Target, a DUF7574 domain-containing protein from a marine sediment metagenome: MAGNIYYSPEDFGLKVFAMAEKEPDYDFSMFVVWVDGEGMLFYAEDSGCSCPSPFEDIRHITQLLRIGDDRFGLESFYQTLSAWKEWNEGVSTDYLRRKVREHMEKRSG

Starting design, an 85-residue minibinder: GLSDERRRELNRRLKALMREAAKESPGTPIIELPDKYGQTPEWQEVFREFGMTVADHKQMMEENYQARLRAFKENPDLHDAARNQ

A model of the two together, with the target as the first chain:
């Protein structure tokens, strides 16, 4: 359905950049990073028991967290992702961490 | 059909019902929770308000699962993990 930030991110001016998730089942848990046309990264996590589509409560980009260009932006992202990882131990976050780090390094220099 | 606002309210209500059911019955397969709880007063209140049945709810769950599974399979370059091993 139009208006879902995960399935139709272009309605928000975004693309899905990278993500980590439990292998799909009737329940789900995912951590998603989006990118806008200026290269700014935004993130959120969601979980559920196959009731709604993921992120159905997000109706505006301001409801996402943004990775700022300073050192605190990346540190806050890592802390948030690590907290999610603690509840999702079987899911690797290495690729997501690498993709975000490489992107932010290009932005800074 | 439902307006976007009503559909979102329905989904929020169903998510809450499923969360409580899963906590009460952790050994019950998730797809079977509507069968187990669908006749309880709390579930019937939501079903009656939105004109839905247990079968409708299970179909929604299946469609949502298949959409996530399709996205997972079709976008391997977005994911950590198991697809790239």
């Amino acid at each position: 359905m139009a208006g879902n930030i995960y399935y139709s991110p272009e309605d928000f001016g975004l693309k899905v950049f990278a993500m980590a998730e439990k292998e799909p089942d009737y329940d789900f848990s995912m951590f998603v990073v989006w990118v806008d046309g200026e290269g700014m990264l935004f993130y959120a996590e969601d979980s559920g028991c196959s009731c709604p589509s993921p992120f159905e409560d997000i109706r505006h980009i301001t409801q996402l967290l943004r990775i700022g260009d300073d050192r605190f932006g990346l540190e806050s992202f890592y802390q948030t992702l690590s907290a999610w990882k603690e509840w999702n131990e079987g899911v690797s976050t290495d690729y997501l961490r690498r993709k975000v780090r490489e992107h932010m390094e290009k932005r800074s220099g | 059909g439902l307006s976007d606002e009503r559909r979102r309210e329905l989904n929020r209500r169903l998510k809450a019902l499923m969360r409580e059911a899963a906590k009460e019955s952790p050994g019950t397969p998730i797809i079977e929770l509507p069968d187990k709880y669908g006749q309880t007063p709390e579930w019937q209140e939501v079903f009656r308000e939105f004109g839905m049945t247990v079968a409708d709810h299970k179909q929604m769950m299946e469609e949502n699962y298949q959409a996530r599974l399709r996205a997972f399979k079709e976008n391997p370059d977005l994911h950590d993990a198991a697809r790239n091993q």

The site centres on two target loops. Binder helix 1 meets the loop carrying C51, P52 and the acidic E56, while helices 2 and 4 flank Y26 on the other. Near its C-terminus, the binder reaches the target's strand around M19 and its helix at Y95.

All structures and outcomes here are computed, and none is confirmed by experiment. Each variant edits the baseline, the best binder so far. Edits come in groups, so individual contributions can only be inferred.

Binding to the target under A67K+A71F+F72L+A81L is predicted to improve. On helix 4, K67 now rests against target Y7 and F71 against Y6 and Y7, which the alanines only grazed. L72 trades target P24 for M19, while L81 on helix 5 covers target E21 and P24. Filling these gaps probably outweighs the hydrogen bonds that binder D80 loses. This variant becomes the baseline.

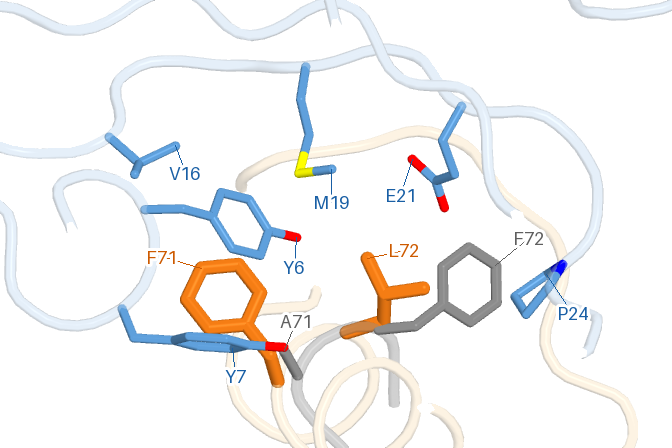
F72L and A71F near target Y6, Y7, M19 and E21, with old side chains gray, new ones orange and target residues blue. These views use one predicted model apiece and draw its polar contacts as dashes; some don't hold up in repeat predictions, and the text doesn't count them.

With I30G+I31S+H57A+L81D in place, the binder is predicted to underperform the baseline. G30 gives up most of the packing on target Y26 and D27, although S31 still meets Y26. A57 leaves target C51, and D81 leaves target E21 and P24. Less buried surface is the likely cost.

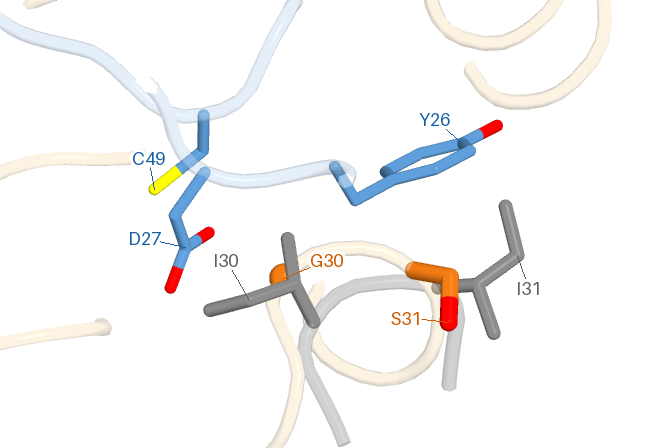
I30G and I31S beside target Y26, D27 and C49.

With R12E+I31T+D77N+D80L, this binder is expected to grip the target far worse. Loop residue 77 loses its backbone hydrogen bond to target Y95, and binder R68 loses its bond to target Y26. T31 and L80 keep their partners, and R12 was only brushing target D57. These modest changes do not fully explain the drop.

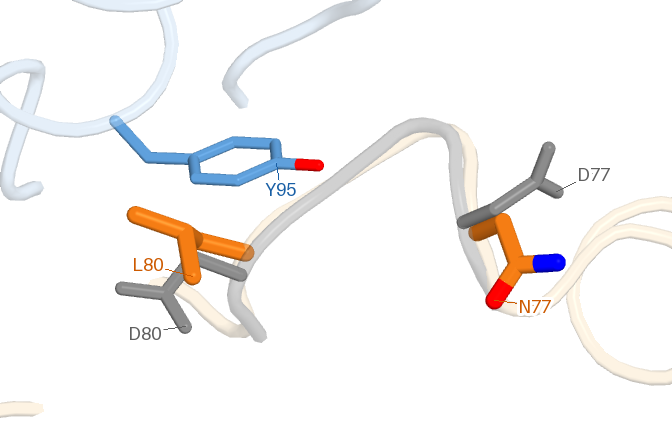
D80L and D77N around target Y95.

In the I31R+L69V+F71L+L72A variant, the binder's modelled hold is much weaker. R31 and L71 retain their tyrosine contacts, but V69 draws back from target P24, and A72 from target M19 and E21. The backbone of binder R68 also loses its bond to target Y7. Shorter side chains seem to leave helix 4 poorly seated.

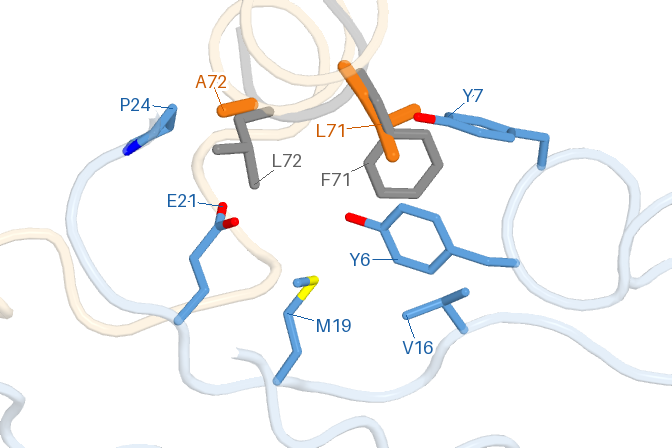
F71L and L72A facing target Y6, Y7, M19 and E21.

Variant M18L+E62Q+F71I+L81F gives a large loss in predicted affinity. Q62 lacks the hydrogen bond E62 made to target Y26, and binder R68 loses bonds to target Y7 and S50. Packing largely survives: L18 adds target C51, I71 stays on the tyrosine pair, and F81 shifts from target E21 to E23. The missing polar contacts may therefore matter more.

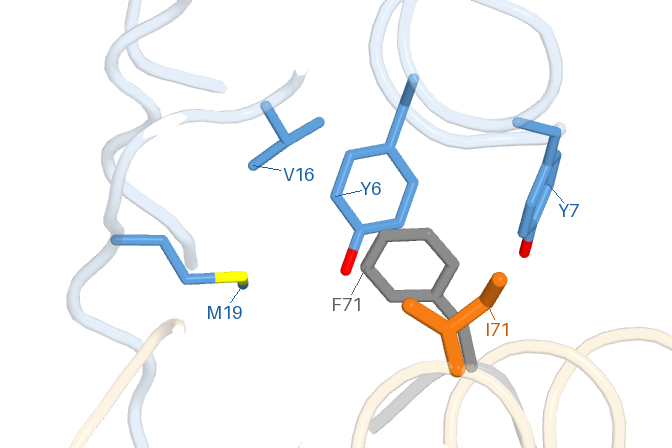
F71I next to target Y6 and Y7.

Predicted binding under N11F+R12V+K15L+N64Y is impaired. Helix 1 loses the N11 hydrogen bond to target E56 and the K15 salt bridge to target D46. Y64 lies along target C51 to S53 without the bonds N64 made to that loop's backbone. Nonpolar contact appears a poor substitute for these pairings.

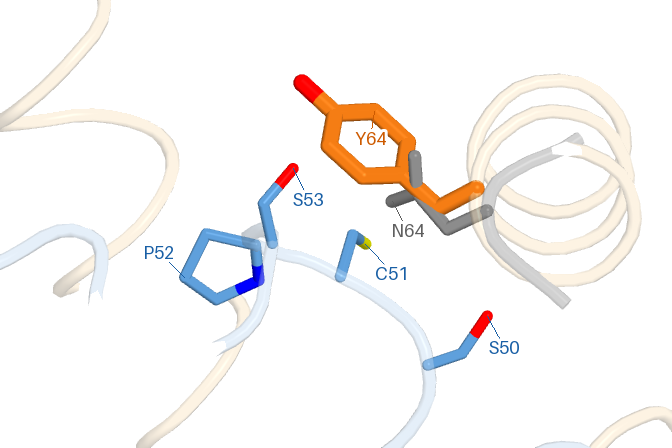
N64Y against target S50, C51, P52 and S53.

With I31L+M61Q+E62L+R68M in place, the binder falls below the baseline in the prediction. R68 donated hydrogen bonds to target S50 and the backbone of D25 and Y26. M68 instead contacts target P24, F28 and M30, with a side chain that cannot donate such bonds. L62 also loses the bond to target Y26, plausibly adding to the cost.

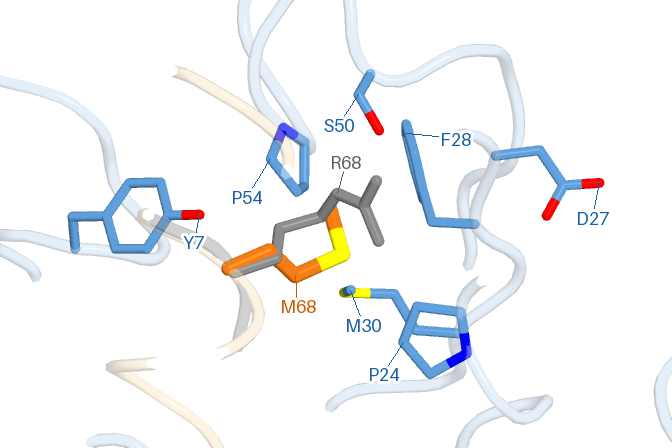
R68M among target P24, F28, M30, S50 and P54.

With L14E+Y65R+L72F+L78H, the computed grip is far worse. E14 puts a charge where leucine sat against target C51, and R65 loses the tyrosine's contact with target P24. F72 moves from target M19 back to P24, while H78 preserves the backbone pairing with target M19. Charging two packing positions may be part of the penalty.

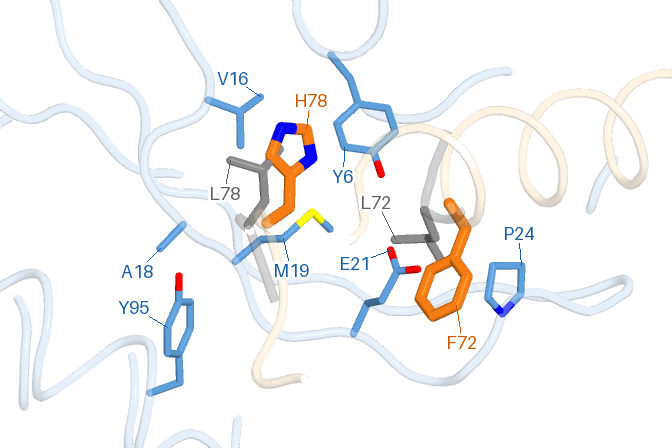
L78H and L72F near target V16, M19, E21 and P24.

In the E62K+F71M+L72N+D80A variant, the predicted hold is weaker. K62 drops the hydrogen bond to target Y26, and A80 hardly reaches target Y95. M71 keeps both tyrosine contacts, while N72 exchanges packing on target M19 and E21 for a bond to E21, apparently too little compensation.

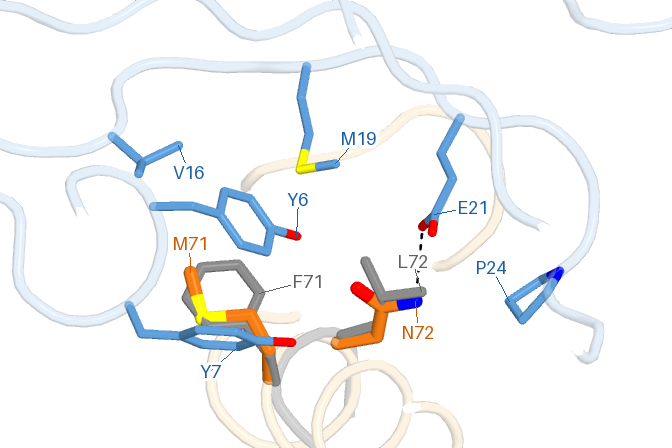
F71M and L72N alongside target Y6, Y7, M19 and E21.

Variant L14P+I31Q+E62Q+F71W shows a steep loss in computed affinity. W71 extends to target V16 and M19, but P14 nearly leaves target C51, and Q62 bonds to target Y26 without packing against it. Proline lacks the backbone NH that a helix uses, so it may also destabilize helix 1.

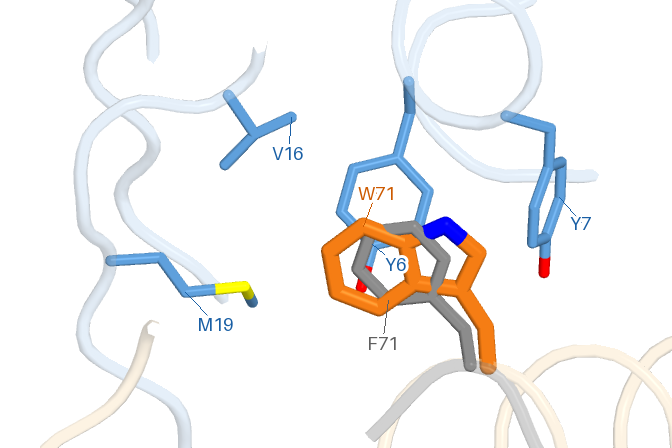
F71W with target Y6, Y7, V16 and M19.

Binding under L14V+E62R+F71P+D80E is predicted to be severely impaired. R62 all but loses target Y26, P71 loses target Y7, and neighbouring L72 comes off target M19 and E21, suggesting that proline disturbs helix 4. E80 gains contact with target S92 and a bond to the Y95 backbone without rescuing the variant.

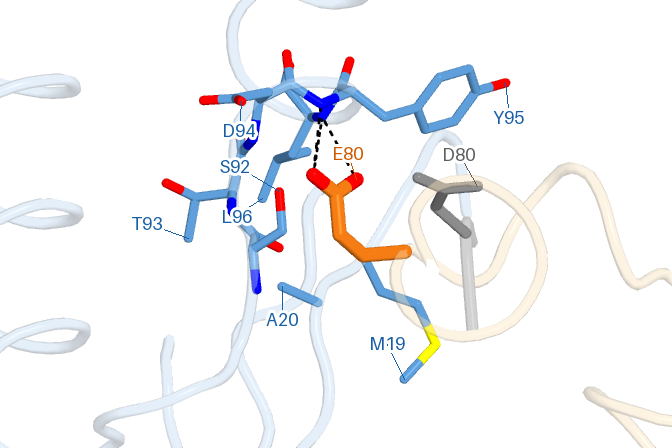
D80E near target S92 and Y95.

With E32D+F50Q+H79S+D80E in place, the binder is predicted to outperform the baseline. Where H79 only skimmed the surface, the smaller S79 fits against target M19 and hydrogen bonds to target E21. E80 swaps packing on target Y95 for a bond to S92, and binder R8 and R12 gain salt bridges to target D57. These polar links may explain the gain, though indirect effects from positions 32 and 50, which have no stable target contact, are possible. This variant becomes the baseline.

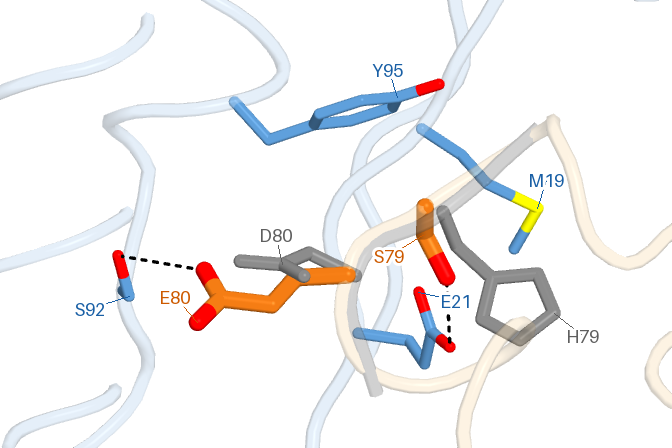
H79S and D80E with target M19, E21, S92 and Y95.

With R8Q+D77F+R83L+Q85V, this binder is modelled to grip the target worse. Q8 replaces a like-charge approach to target R59 with a hydrogen bond, but forfeits the salt bridge to D57. L83 slips away from target Y95, while F77 keeps its backbone bond there. The lost contacts seem to outweigh any relief from repulsion.

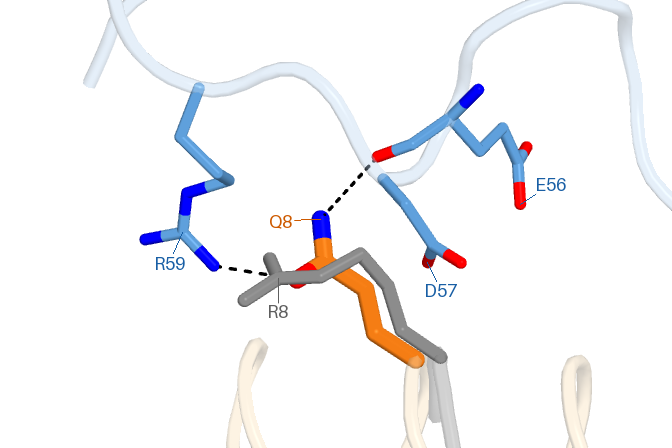
R8Q beside target E56, D57 and R59.

In the R7S+R12Y+I30L+Q85E variant, the expected hold is weaker. Helix 1 loses its salt bridges to target E56 and D57, although Y12 lies against both and bonds to the D57 backbone. L30 keeps the old contacts, and E85 brings negative charge near target E23. Poorer charge matching is a reasonable explanation.

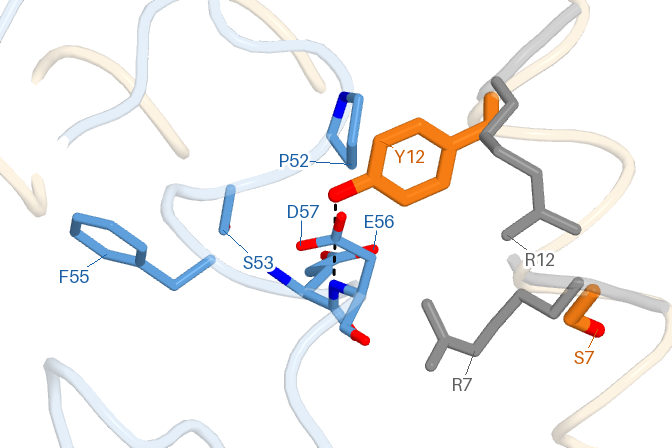
R12Y and R7S near target P52, E56 and D57.

Variant E62D+E80S+A82V+R83L shows essentially no change in predicted affinity. D62 retains both the hydrogen bond and the packing with target Y26, suggesting that a shorter acid can serve. S80 trades the bond to target S92 for contact with Y95, and L83 moves from target Y95 to P24. The baseline stays as it is.

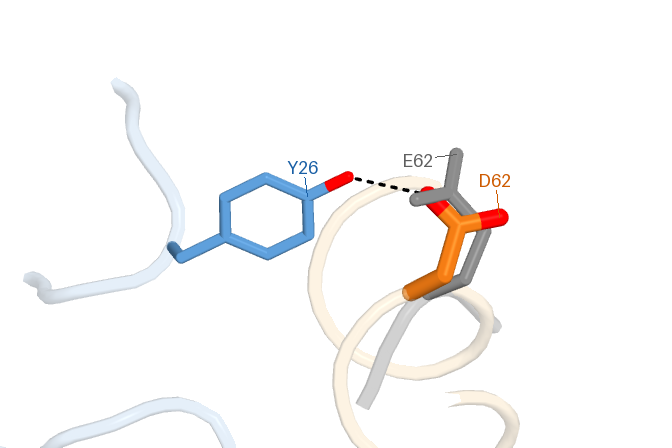
E62D next to target Y26.

Modelled binding under M61Y+L69Y+F71M+D77I is impaired. All four positions keep their partners, and Y61 adds target C51 and a backbone bond to S50. However, binder M18 and H57 come off target C51, and binder L81 off target P24, perhaps because the bulky tyrosines crowd them out.

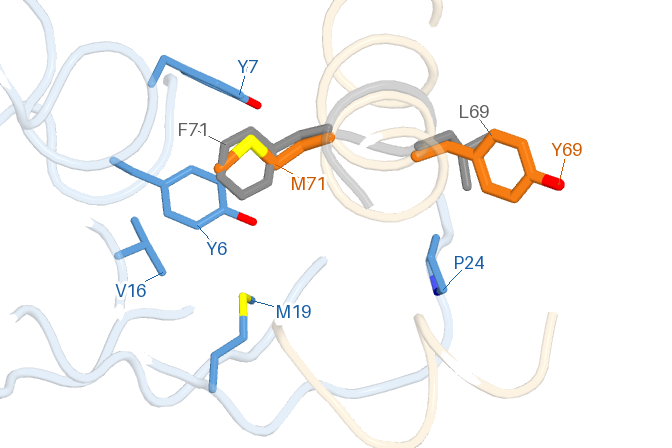
F71M and L69Y near target Y6, Y7 and P24.

With R8T+L78F+L81N+R83F in place, the binder is predicted to trail the baseline. T8 loses the salt bridge to target D57, and N81 gives up leucine's packing across target E21, E23 and P24. F78 keeps its strand contacts and F83 moves onto target E23 and P24, seemingly without making up the difference.

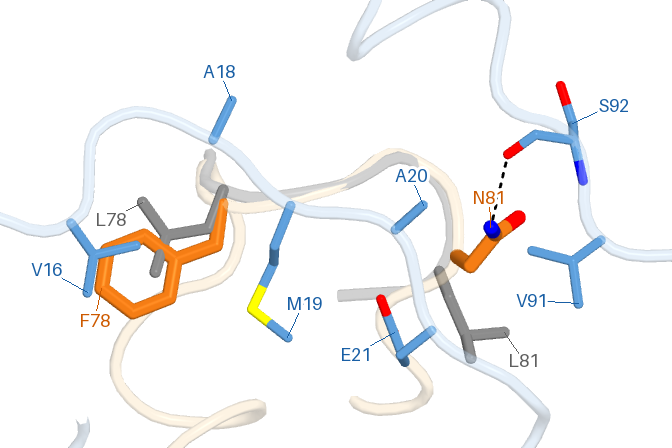
L78F and L81N along target V16, M19 and E21.

The best design carries A67K+A71F+F72L+A81L and E32D+F50Q+H79S+D80E, and is predicted to bind far better than the start: GLSDERRRELNRRLKALMREAAKESPGTPIIDLPDKYGQTPEWQEVFREQGMTVADHKQMMEENYQKRLRFLKENPDLSELARNQ

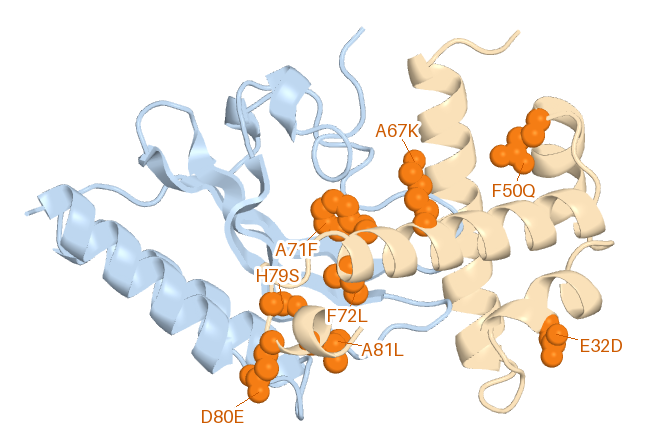
The final complex, with the target pale blue, the binder pale orange and side chains that differ from the start as orange spheres.

The predictions favor a binder that matches the target's acids along helix 1: R7, R8, R12 and K15 pair with target E56, D57 and D46, and N11 adds a hydrogen bond. Around target Y26, they favor isoleucines at binder 30 and 31, tyrosine at 65 and an acid at 62, with N64 and R68 bonding to the target's loop backbones. Further along, they favor F71 on target Y6 and Y7, leucines at 69, 72, 78 and 81 over the target surface from V16 to P24, and a small polar side chain at 79. Binder position 80 appears more permissive.

With the caveat that no edit is tested alone, the predictions argue against prolines in the contacting helices, removing helix 1 salt bridges, and shrinking or charging the packing residues. Extra bulk is no sure gain either, especially where it costs an existing hydrogen bond or displaces a neighbour.